The target is a DinB-like domain-containing protein from Nocardioides, possibly a single domain of it, with the sequence: MDVRGLLTEGFGRITELYAHVAEDLGQDQLHHRPGGTGNPIGWLLWHLARVQDHHISGLSGEPQAWAQWQHRFGMDNDTDDIGYGHTSEQVDAIRIADPQLLVDYHHEVTLATARYLETVDEKELEREVDQNWDPPVTAGVRLVRIQGDCLQHLGQAAYVKGLL

The starting design is an 89-residue minibinder with the sequence: GLSKVLKAMMKAAPKMVKEAAKQNPNSPQFQSEKAQKKIAKGLQKLMKKEYKKFAKKNGGADNVSDEEAMEYMQKNQDKMVKKMMMSYI

In silico complex, binder last:
């Protein structure tokens, strides 16, 4: 298995878990705040898809899929909003009318991810993509961090689902 | 040398990151002292970059008053913190 195959396997795992967690979710499950203040499943699934979209777009230079999806979600927040720094009120404002919207949006993000991965070789993995860090963040490091963030939030969503 | 304004903003960077982490309690990646130190160091680099960009756009550091520089840096402070936190994933 080469490096592209390894990365493809990791993102494939995220895709599979996303669809599994989203399966059979009702409106009460999507928007239930664990412990009254925790992030609900709908927000967690939206947030991780937004994070993947945002960072893959930054690596590839292609526009985010979200620009074509925001209106379908009925959201009027900042187009660049990925959920970072959300207040409790902003978390509550993320209303998911249909979990199929999440699955379909994430599918478009997985297609964009796959297109980028087709271009990845050892040279691309070493490309410095964020000079604000010491050492600078490379595309390879950024890809691992995307997978880690997505899996962390999927784990949170799966845990909340298991409690309901 | 670094301007008085830039030095003050960079000195405040660790506190800004600590406060931002408090506002994101469900994001465990921000909560450790080690993570906050890394983010603060990146924020300081970003602050230098933004100050330099602003000064160059205004004809160089000699053409920018301390009041103008402070206003610019404060206006963009939350954006810079957000950028570093969002990229620490």
């Amino acid at each position: 298995m080469d490096v592209r195959g390894l990365l493809t396997e990791g993102f494939g795992r995220i895709t599979e878990l996303y669809a599994h967690v989203a399966e059979d979710l009702g409106q009460d499950q999507l928007h239930h705040r664990p412990g009254g203040t925790g992030n609900p499943i709908g927000w967690l699934l939206w947030h991780l898809a937004r994070v993947q979209d945002h960072h893959i777009s930054g690596l590839s230079g292609e526009p985010q899929a979200w620009a074509q999806w925001q209106h379908r979600f009925g959201m009027d927040n900042d187009t660049d909003d990925i959920g970072y720094g959300h207040t409790s009120e902003q978390v509550d404002a993320i209303r998911i009318a249909d979990p199929q919207l999440l699955v379909d949006y994430h599918h478009e993000v997985t297609l964009a991810t796959a297109r980028y991965l087709e271009t990845v070789d050892e040279k691309e993995l070493e490309r410095e993509v964020d000079q604000n860090w010491d050492p600078p963040v490379t595309a390879g490091v950024r890809l691992v961090r995307i997978q880690g963030d997505c899996l962390q939030h999927l784990g949170q969503a799966a845990y909340v689902k298991g409690l309901l | 040398g670094l301007s008085k304004v830039l030095k003050a903003m960079m000195k405040a960077a660790p506190k800004m990151v600590k406060e931002a982490a408090k506002q994101n309690p469900n994001s465990p990646q921000f909560q450790s002292e080690k993570a906050q130190k890394k983010i603060a160091k990146g924020l300081q680099k970003l602050m230098k970059k933004e100050y330099k960009k602003f000064a160059k756009k205004n004809g160089g550091a000699d053409n920018v008053s301390d009041e103008e520089a402070m206003e610019y840096m404060q206006k963009n402070q939350d954006k810079m913190v957000k950028k570093m936190m969002m990229s620490y994933i």

The site combines target helices, bearing His54, His55, Arg142, Arg145, Ile146 and Asp149, with loops spanning Thr37 to Asn39, Ile82 to His86 and Asp130 to Trp133. Initially, the binder's second helix lies along the target's Asn132 and Trp133, the loop after its first helix meets the target's Tyr84, and its C-terminal end reaches both regions and the target helices. All structures and outcomes here are computed, not measured, and real binding may differ.

## Position 23

The first variant puts lysine in place of Gln23, a first-helix residue with no lasting target contact. On a quick assessment, predicted binding seems unchanged. Lysine also stays clear of the target, which probably explains the indifference, and the starting design is kept.

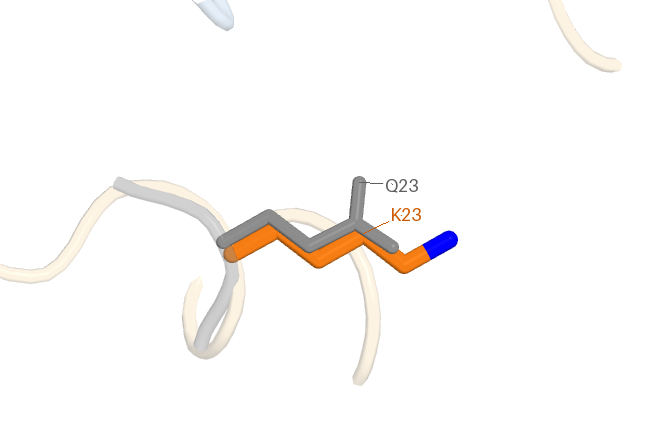
Lysine replacing Gln23, with no target residue near enough to draw; close-ups show old side chains gray, new ones orange and target residues blue. These views use one predicted model apiece and draw its polar contacts as dashes; the text follows the consensus of the predictions, so the two can differ.

## Position 42

Alanine is evaluated in place of Gly42, which grazes the target's Asn132 from the second helix. The resulting binder is predicted to hold about as tightly as the starting design. The added methyl group rests against the target's Asn132 and Trp133, apparently too small a gain to matter alone, and it is not retained.

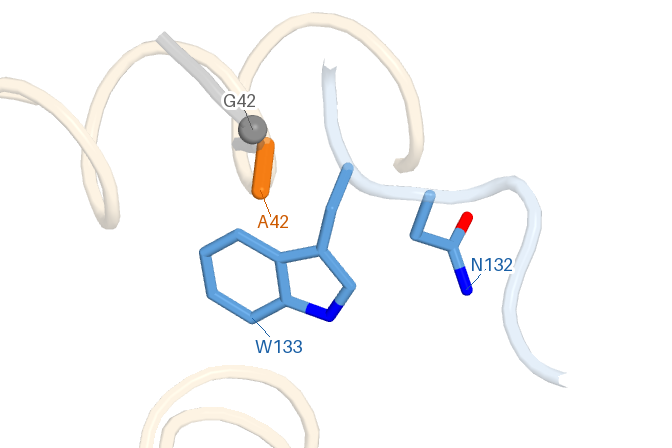
Alanine replacing Gly42, beside the target's Asn132 and Trp133.

## Positions 46 and 84

Histidine goes in place of Leu46, which lies against the target's Asn132, and isoleucine in place of Met84, which contacts both Asn132 and Trp133. Here the pair raises predicted binding and is carried forward. Ile84 preserves methionine's contacts, while His46 only brushes Asn132. The binder's Asn26 gains backbone hydrogen bonds to the target's His153 and Gln156, but its Lys82 and Met85 leave the target's Tyr84. A shifted fit may be responsible, and neither replacement can be credited separately.

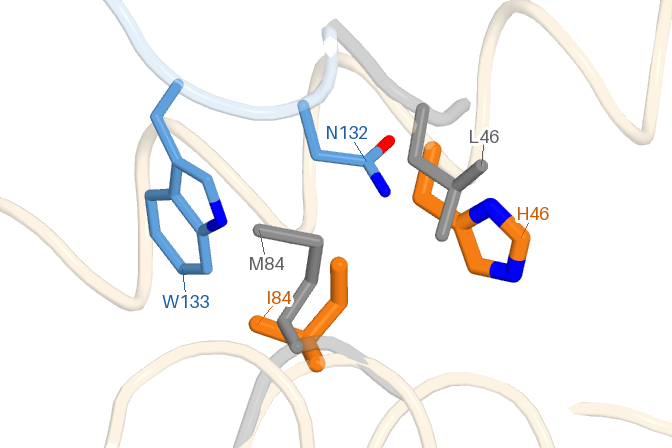
Isoleucine replacing Met84 and histidine replacing Leu46, with the target's Asn132 and Trp133.

## Positions 23, 34 and 42

This variant has lysine in place of Gln23, which now contacts the target's Gly85, and alanine in place of both Lys34, which lacks a partner, and Gly42, which skims the target's Asn132 and Trp133. Together they seem to help predicted binding, and all are kept.

Ala42 settles against Asn132 and Trp133, Lys23 lightly meets the target's Gly85 and His86, and Ala34 touches nothing. The binder's Ile39 returns to Trp133, and its Lys82 and Met85 to the target's Tyr84, while its Asn26 loses its recent contacts. Alanine may steady the second helix, although the replacements at 23 and 42 were each neutral in the starting design and the cause is not isolated.

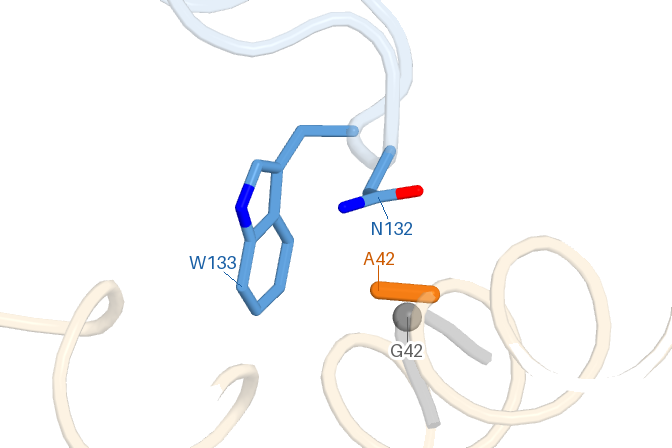
Alanine replacing Gly42, next to the target's Asn132 and Trp133.

## Position 45

Glutamate is evaluated in place of Lys45, which hydrogen-bonds to the backbone of the target's Gln131 and lies against Asn132. The result is a looser predicted binder than the best design so far, and is set aside. Glu45 still meets Asn132 but loses the hydrogen bond, probably because a carboxylate cannot donate to a backbone carbonyl as lysine can.

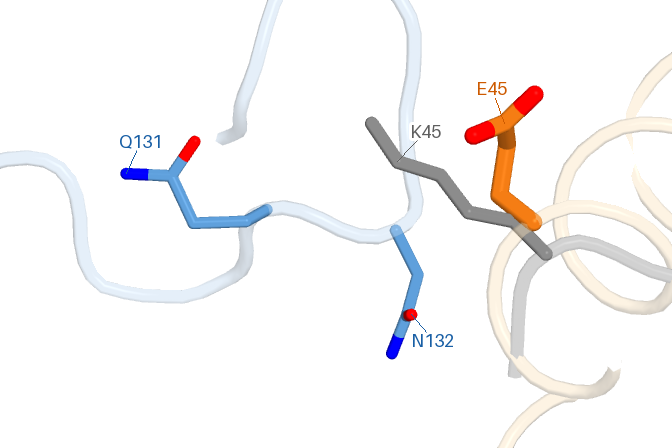
Glutamate replacing Lys45, with the target's Gln131 and Asn132.

## Positions 42 and 46

Glycine goes in place of Ala42, which rests on the target's Asn132 and Trp133, and glutamate in place of His46, which brushes Asn132. Here the pair lowers predicted binding and is dropped. Both new residues hydrogen-bond to Asn132, glycine through its backbone, but the packing at 42 disappears, as does the bond from the binder's Ser87 to Trp133. New polar contacts seemingly fail to compensate for a poorer fit around the tryptophan.

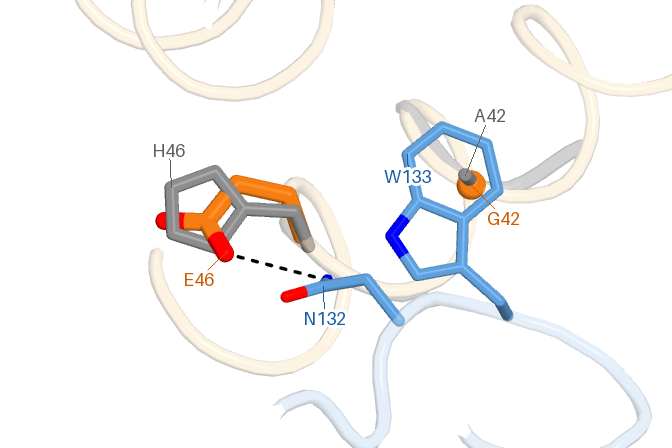
Glycine replacing Ala42 and glutamate replacing His46, near the target's Asn132 and Trp133.

## Positions 39, 49 and 83

Threonine stands in place of Ile39, which contacts the target's Trp133, with phenylalanine in place of Lys49 and arginine in place of Lys83, both lysines grazing the target's Asn132. The combination seems to hurt predicted binding severely and is discarded. Thr39 still meets Trp133, but Phe49 and Arg83 find no partner, and the binder's Asn24 and Lys82 leave the target's Tyr84. Those distant losses suggest a displaced binder, without identifying the replacement responsible.

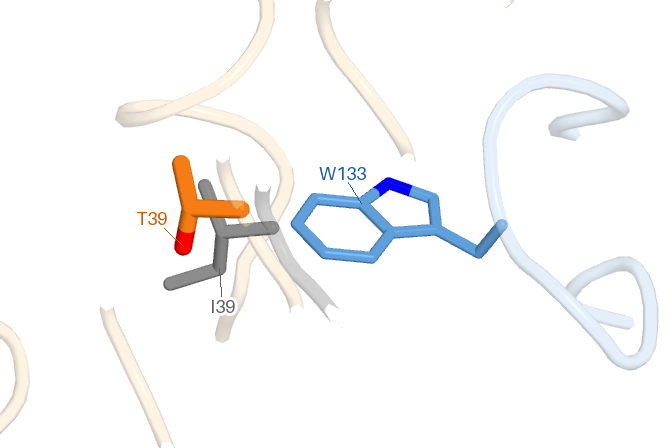
Threonine replacing Ile39, beside the target's Trp133.

## Position 38

Proline is evaluated in place of Lys38, a second-helix residue just within reach of the target's Trp133. This binder is predicted to be looser than the best design so far and is not kept. Pro38 makes the same faint contact, so the interface offers no explanation. Proline lacks the amide hydrogen used in helical bonding and may distort the helix.

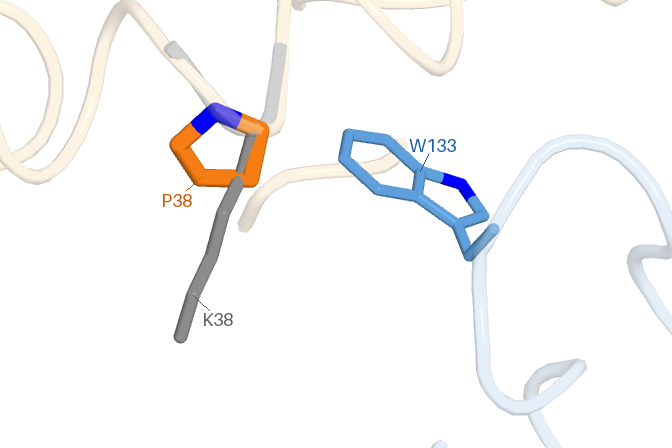
Proline replacing Lys38, near the target's Trp133.

## Positions 24 and 26

Glutamine goes in place of Asn24, which lies against the target's Tyr84 and hydrogen-bonds to the Gly85 backbone, and glycine in place of Asn26, which skims the target's Asn39. Here predicted binding falls sharply, and both are dropped. Gln24 keeps the old contacts, while the Gly26 backbone and the binder's Gln29 bond to the target's Gln156 and Gln152, respectively. These contacts do not explain the fall; glycine may leave the loop too flexible.

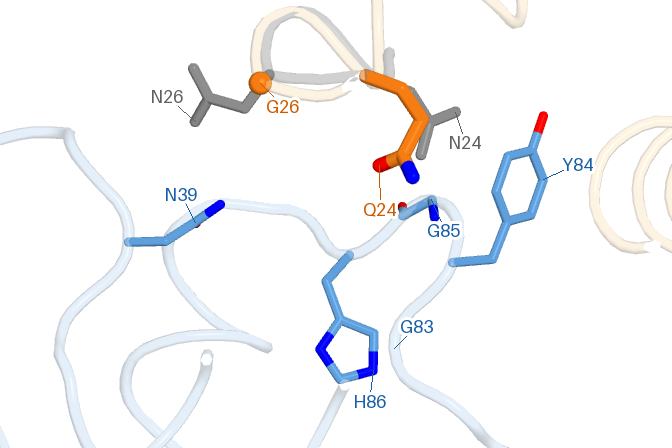
Glutamine replacing Asn24 and glycine replacing Asn26, with the target's Asn39, Tyr84, Gly85 and His86.

## Positions 39, 87 and 88

This variant has tryptophan in place of Ile39, glycine in place of Ser87 and proline in place of Tyr88. All the original residues meet the target's Trp133, serine through a hydrogen bond. The replacements seem to damage predicted binding greatly and are discarded. The binder cannot be placed reliably, so its new contacts are unknown. Adding bulk while removing a hydroxyl and an aromatic ring plausibly disrupts the enclosure around Trp133.

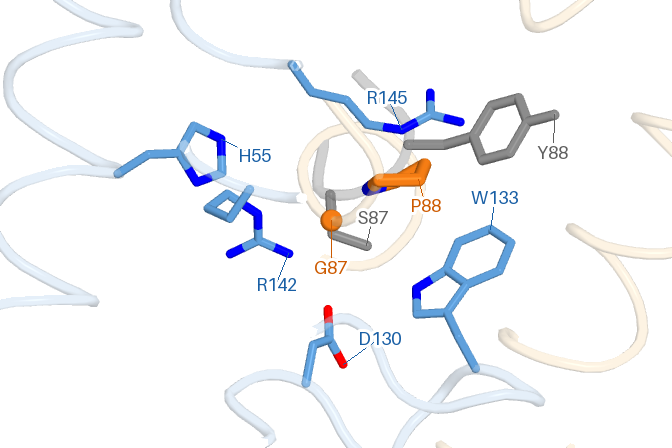
Glycine replacing Ser87 and proline replacing Tyr88, with the target's His55, Asp130, Trp133, Arg142 and Arg145.

## Position 87

Tyrosine alone is evaluated in place of Ser87, the hydrogen-bond partner of the target's Trp133. The predicted binder is far looser than the best design so far, which stands. Tyr87 instead bonds to the target's His54 and lies against His55 and Arg142, while the binder's Lys82 and Met85 lose the target's Tyr84. The ring probably pushes the third helix out of position, suggesting that this spot suits a small polar side chain.

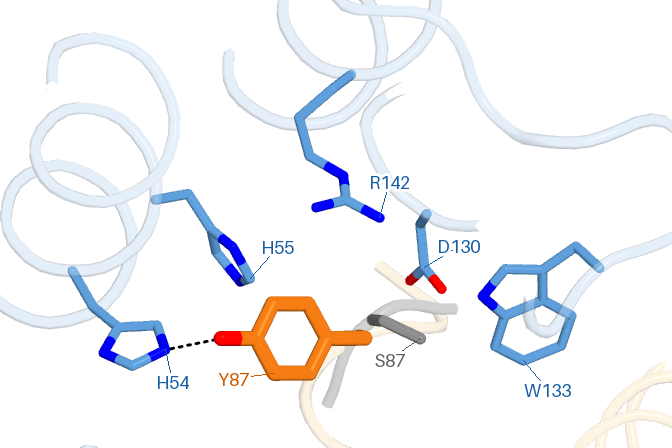
Tyrosine replacing Ser87, among the target's His54, His55, Asp130, Trp133 and Arg142.

## Positions 28, 82 and 87

Alanine goes in place of Pro28, which grazes the target's Gln152, phenylalanine in place of Lys82, which contacts the target's Tyr84, and alanine in place of Ser87, bonded to the target's Trp133. Here predicted binding drops steeply, and none is retained. Each position keeps its partner, but Ala87 can only rest against Trp133. The missing hydroxyl is a likely contributor, although the other replacements may share the cost.

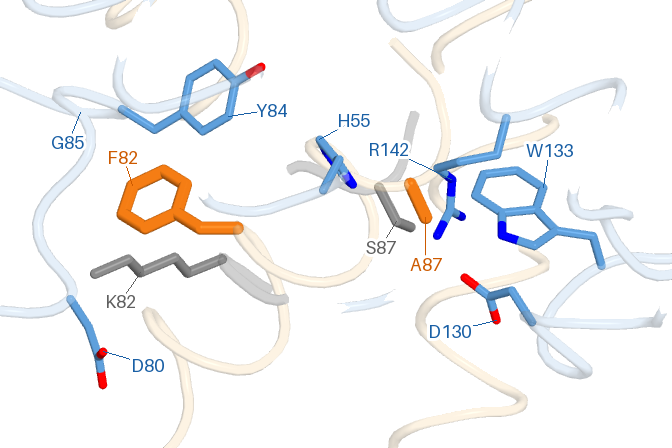
Alanine replacing Ser87 and phenylalanine replacing Lys82, with the target's His55, Tyr84, Trp133 and Arg142.

## Positions 38, 85 and 88

Serine stands in place of Lys38, at the edge of the target's Trp133, alanine in place of Met85, against the target's Tyr84, and leucine in place of Tyr88, against Trp133. The set seems very harmful to predicted binding and is dropped. The same partners remain in contact, so the explanation is uncertain, but smaller side chains at 85 and 88 may cover less of the two aromatic rings.

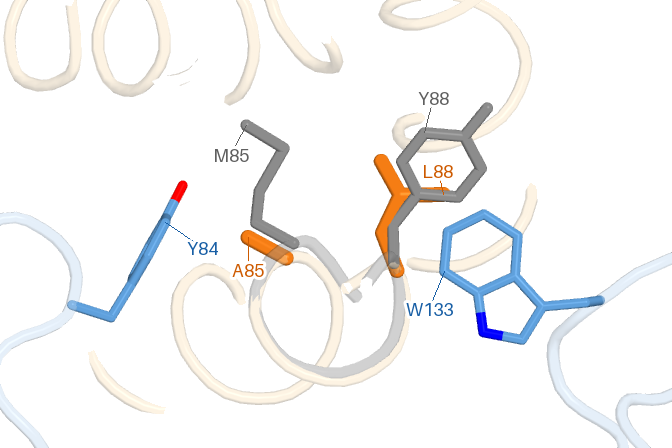
Leucine replacing Tyr88 and alanine replacing Met85, with the target's Tyr84 and Trp133.

## Positions 49 and 85

Under evaluation are arginine in place of Lys49, which brushes the target's Asn132, and glutamate in place of Met85, which lies on the target's Tyr84. The result is a looser predicted binder than the best design so far and is set aside. Arg49 hydrogen-bonds to Asn132, but Glu85 scarcely reaches Tyr84, which also loses the binder's Asn24 and Lys82. A charged group probably suits that ring less well than methionine does.

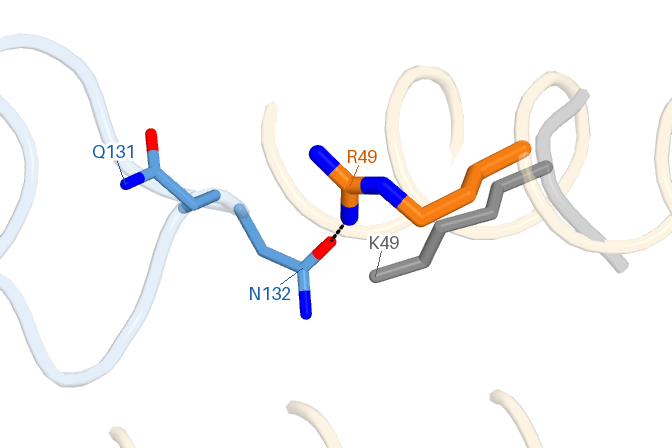
Arginine replacing Lys49, with the target's Gln131 and Asn132.

## Positions 83, 85 and 86

Asparagine goes in place of Lys83, which grazes the target's Asn132, valine in place of Met85, on the target's Tyr84, and isoleucine in place of Met86, which contacts the target's His54, Ile82 and Tyr84 and bonds through its backbone to His55. Here predicted binding declines greatly, and the variant is discarded. Asn83 and Val85 have no stable partner, and Ile86 loses His54 while keeping the rest. Short, branched side chains probably lack methionine's reach.

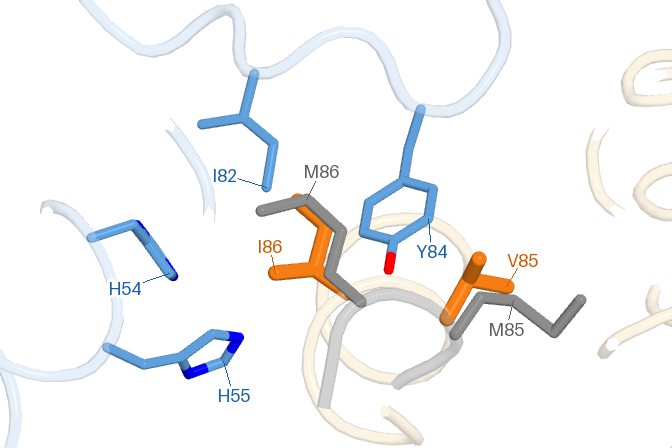
Isoleucine replacing Met86 and valine replacing Met85, with the target's His54, His55, Ile82 and Tyr84.

## Position 42 with leucine

This variant puts leucine in place of Ala42, which rests on the target's Asn132 and Trp133. It seems neutral for predicted binding, so alanine stays. Leu42 keeps both partners, but the binder's Ile39 and Lys45 lose their hold on that loop, while its Asn26 gains the target's Trp43, Leu44 and Gln156. The extra bulk appears to be accommodated by trading contacts.

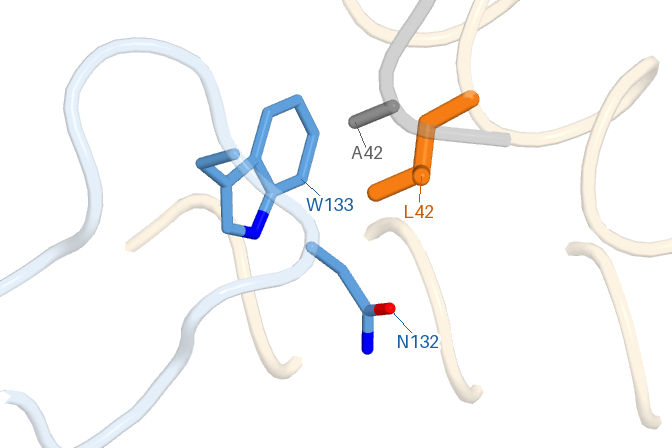
Leucine replacing Ala42, beside the target's Asn132 and Trp133.

## Position 49

Isoleucine is evaluated in place of Lys49, which lightly touches the target's Asn132. This binder is predicted to be tighter than the best design so far and takes its place. Ile49 only skims the target's Gln131 and Asn132, but the binder's His46 now hydrogen-bonds to Asn132, and its Asn26 to the backbone of the target's Thr37. The binder's Ile39 leaves Trp133 and its Ala42 leaves Asn132. The benefit may be indirect, with a shorter neighbor letting His46 engage.

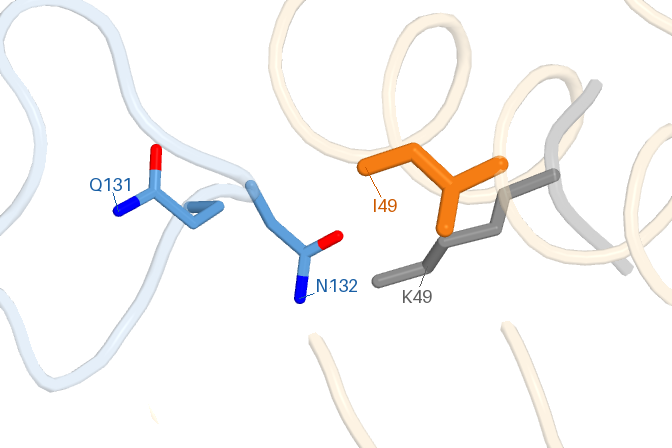
Isoleucine replacing Lys49, with the target's Gln131 and Asn132.

## Positions 38 and 49

Glutamate goes in place of Lys38, which grazes the target's Trp133, and lysine in place of Ile49, which skims the target's Gln131 and Asn132. Here the pair lowers predicted binding and is not kept. Glu38 remains peripheral, while Lys49 hydrogen-bonds to Asn132 and the binder's His46 loses its bond there. This fits competition between the two for Asn132, though a cost from glutamate cannot be excluded.

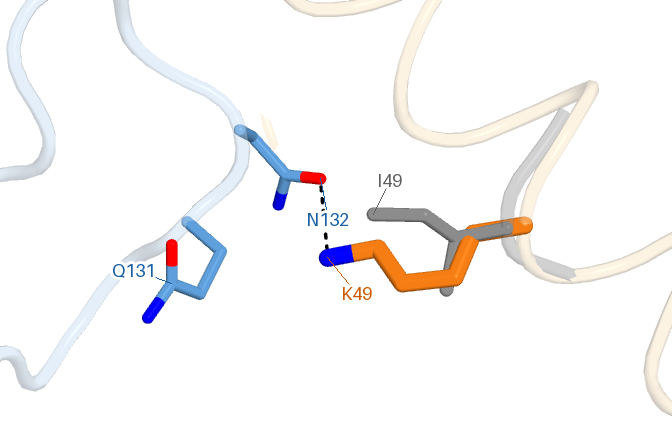
Lysine replacing Ile49, with the target's Gln131 and Asn132.

## What the predictions favor

The best design overall carries Lys23, Ala34, Ala42, His46, Ile49 and Ile84. It is predicted to bind far better than the starting design, with a confidently modelled interface, and its sequence is: GLSKVLKAMMKAAPKMVKEAAKKNPNSPQFQSEAAQKKIAKALQKHMKIEYKKFAKKNGGADNVSDEEAMEYMQKNQDKMVKKIMMSYI

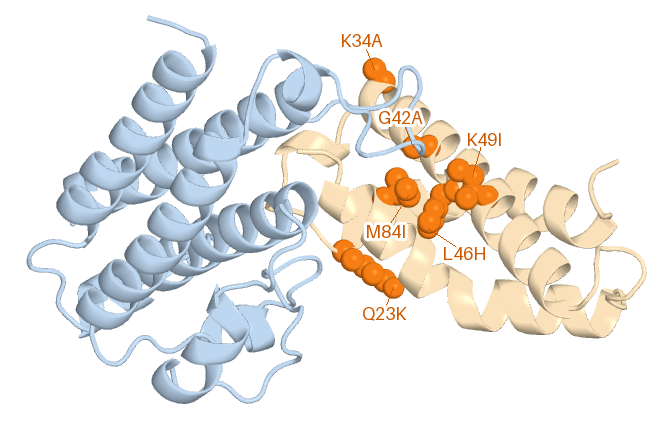
The final complex, with the target pale blue, the binder pale orange and side chains that differ from the start as orange spheres.

The predictions favor a binder that surrounds the target's Tyr84 and Trp133. Tyr84 is met by the binder's Asn24, Phe30, Lys82, Met85 and Met86, and long, flexible, nonpolar side chains appear preferable at 85 and 86. Trp133 is met by the binder's Ala42, Ile84 and aromatic Tyr88, with a small hydrogen-bonding serine at 87; leucine is also tolerated at 42. The binder's Ile89 lies against the target's His55, Arg145, Ile146 and Asp149, but is never varied.

Along the target's Gln131 and Asn132, the predictions favor a donor such as lysine at binder position 45, histidine at 46 and isoleucine over lysine at 49. They disfavor glutamate at 45, proline at 38 and a bulky ring at 87. On less direct evidence from combined replacements, they also argue against shortening or charging the methionines at 85 and 86, removing the hydroxyl at 87, and altering the asparagines at 24 and 26 together. Throughout, a new hydrogen bond alone is a poor guide to predicted binding, especially when it costs contact with either aromatic ring.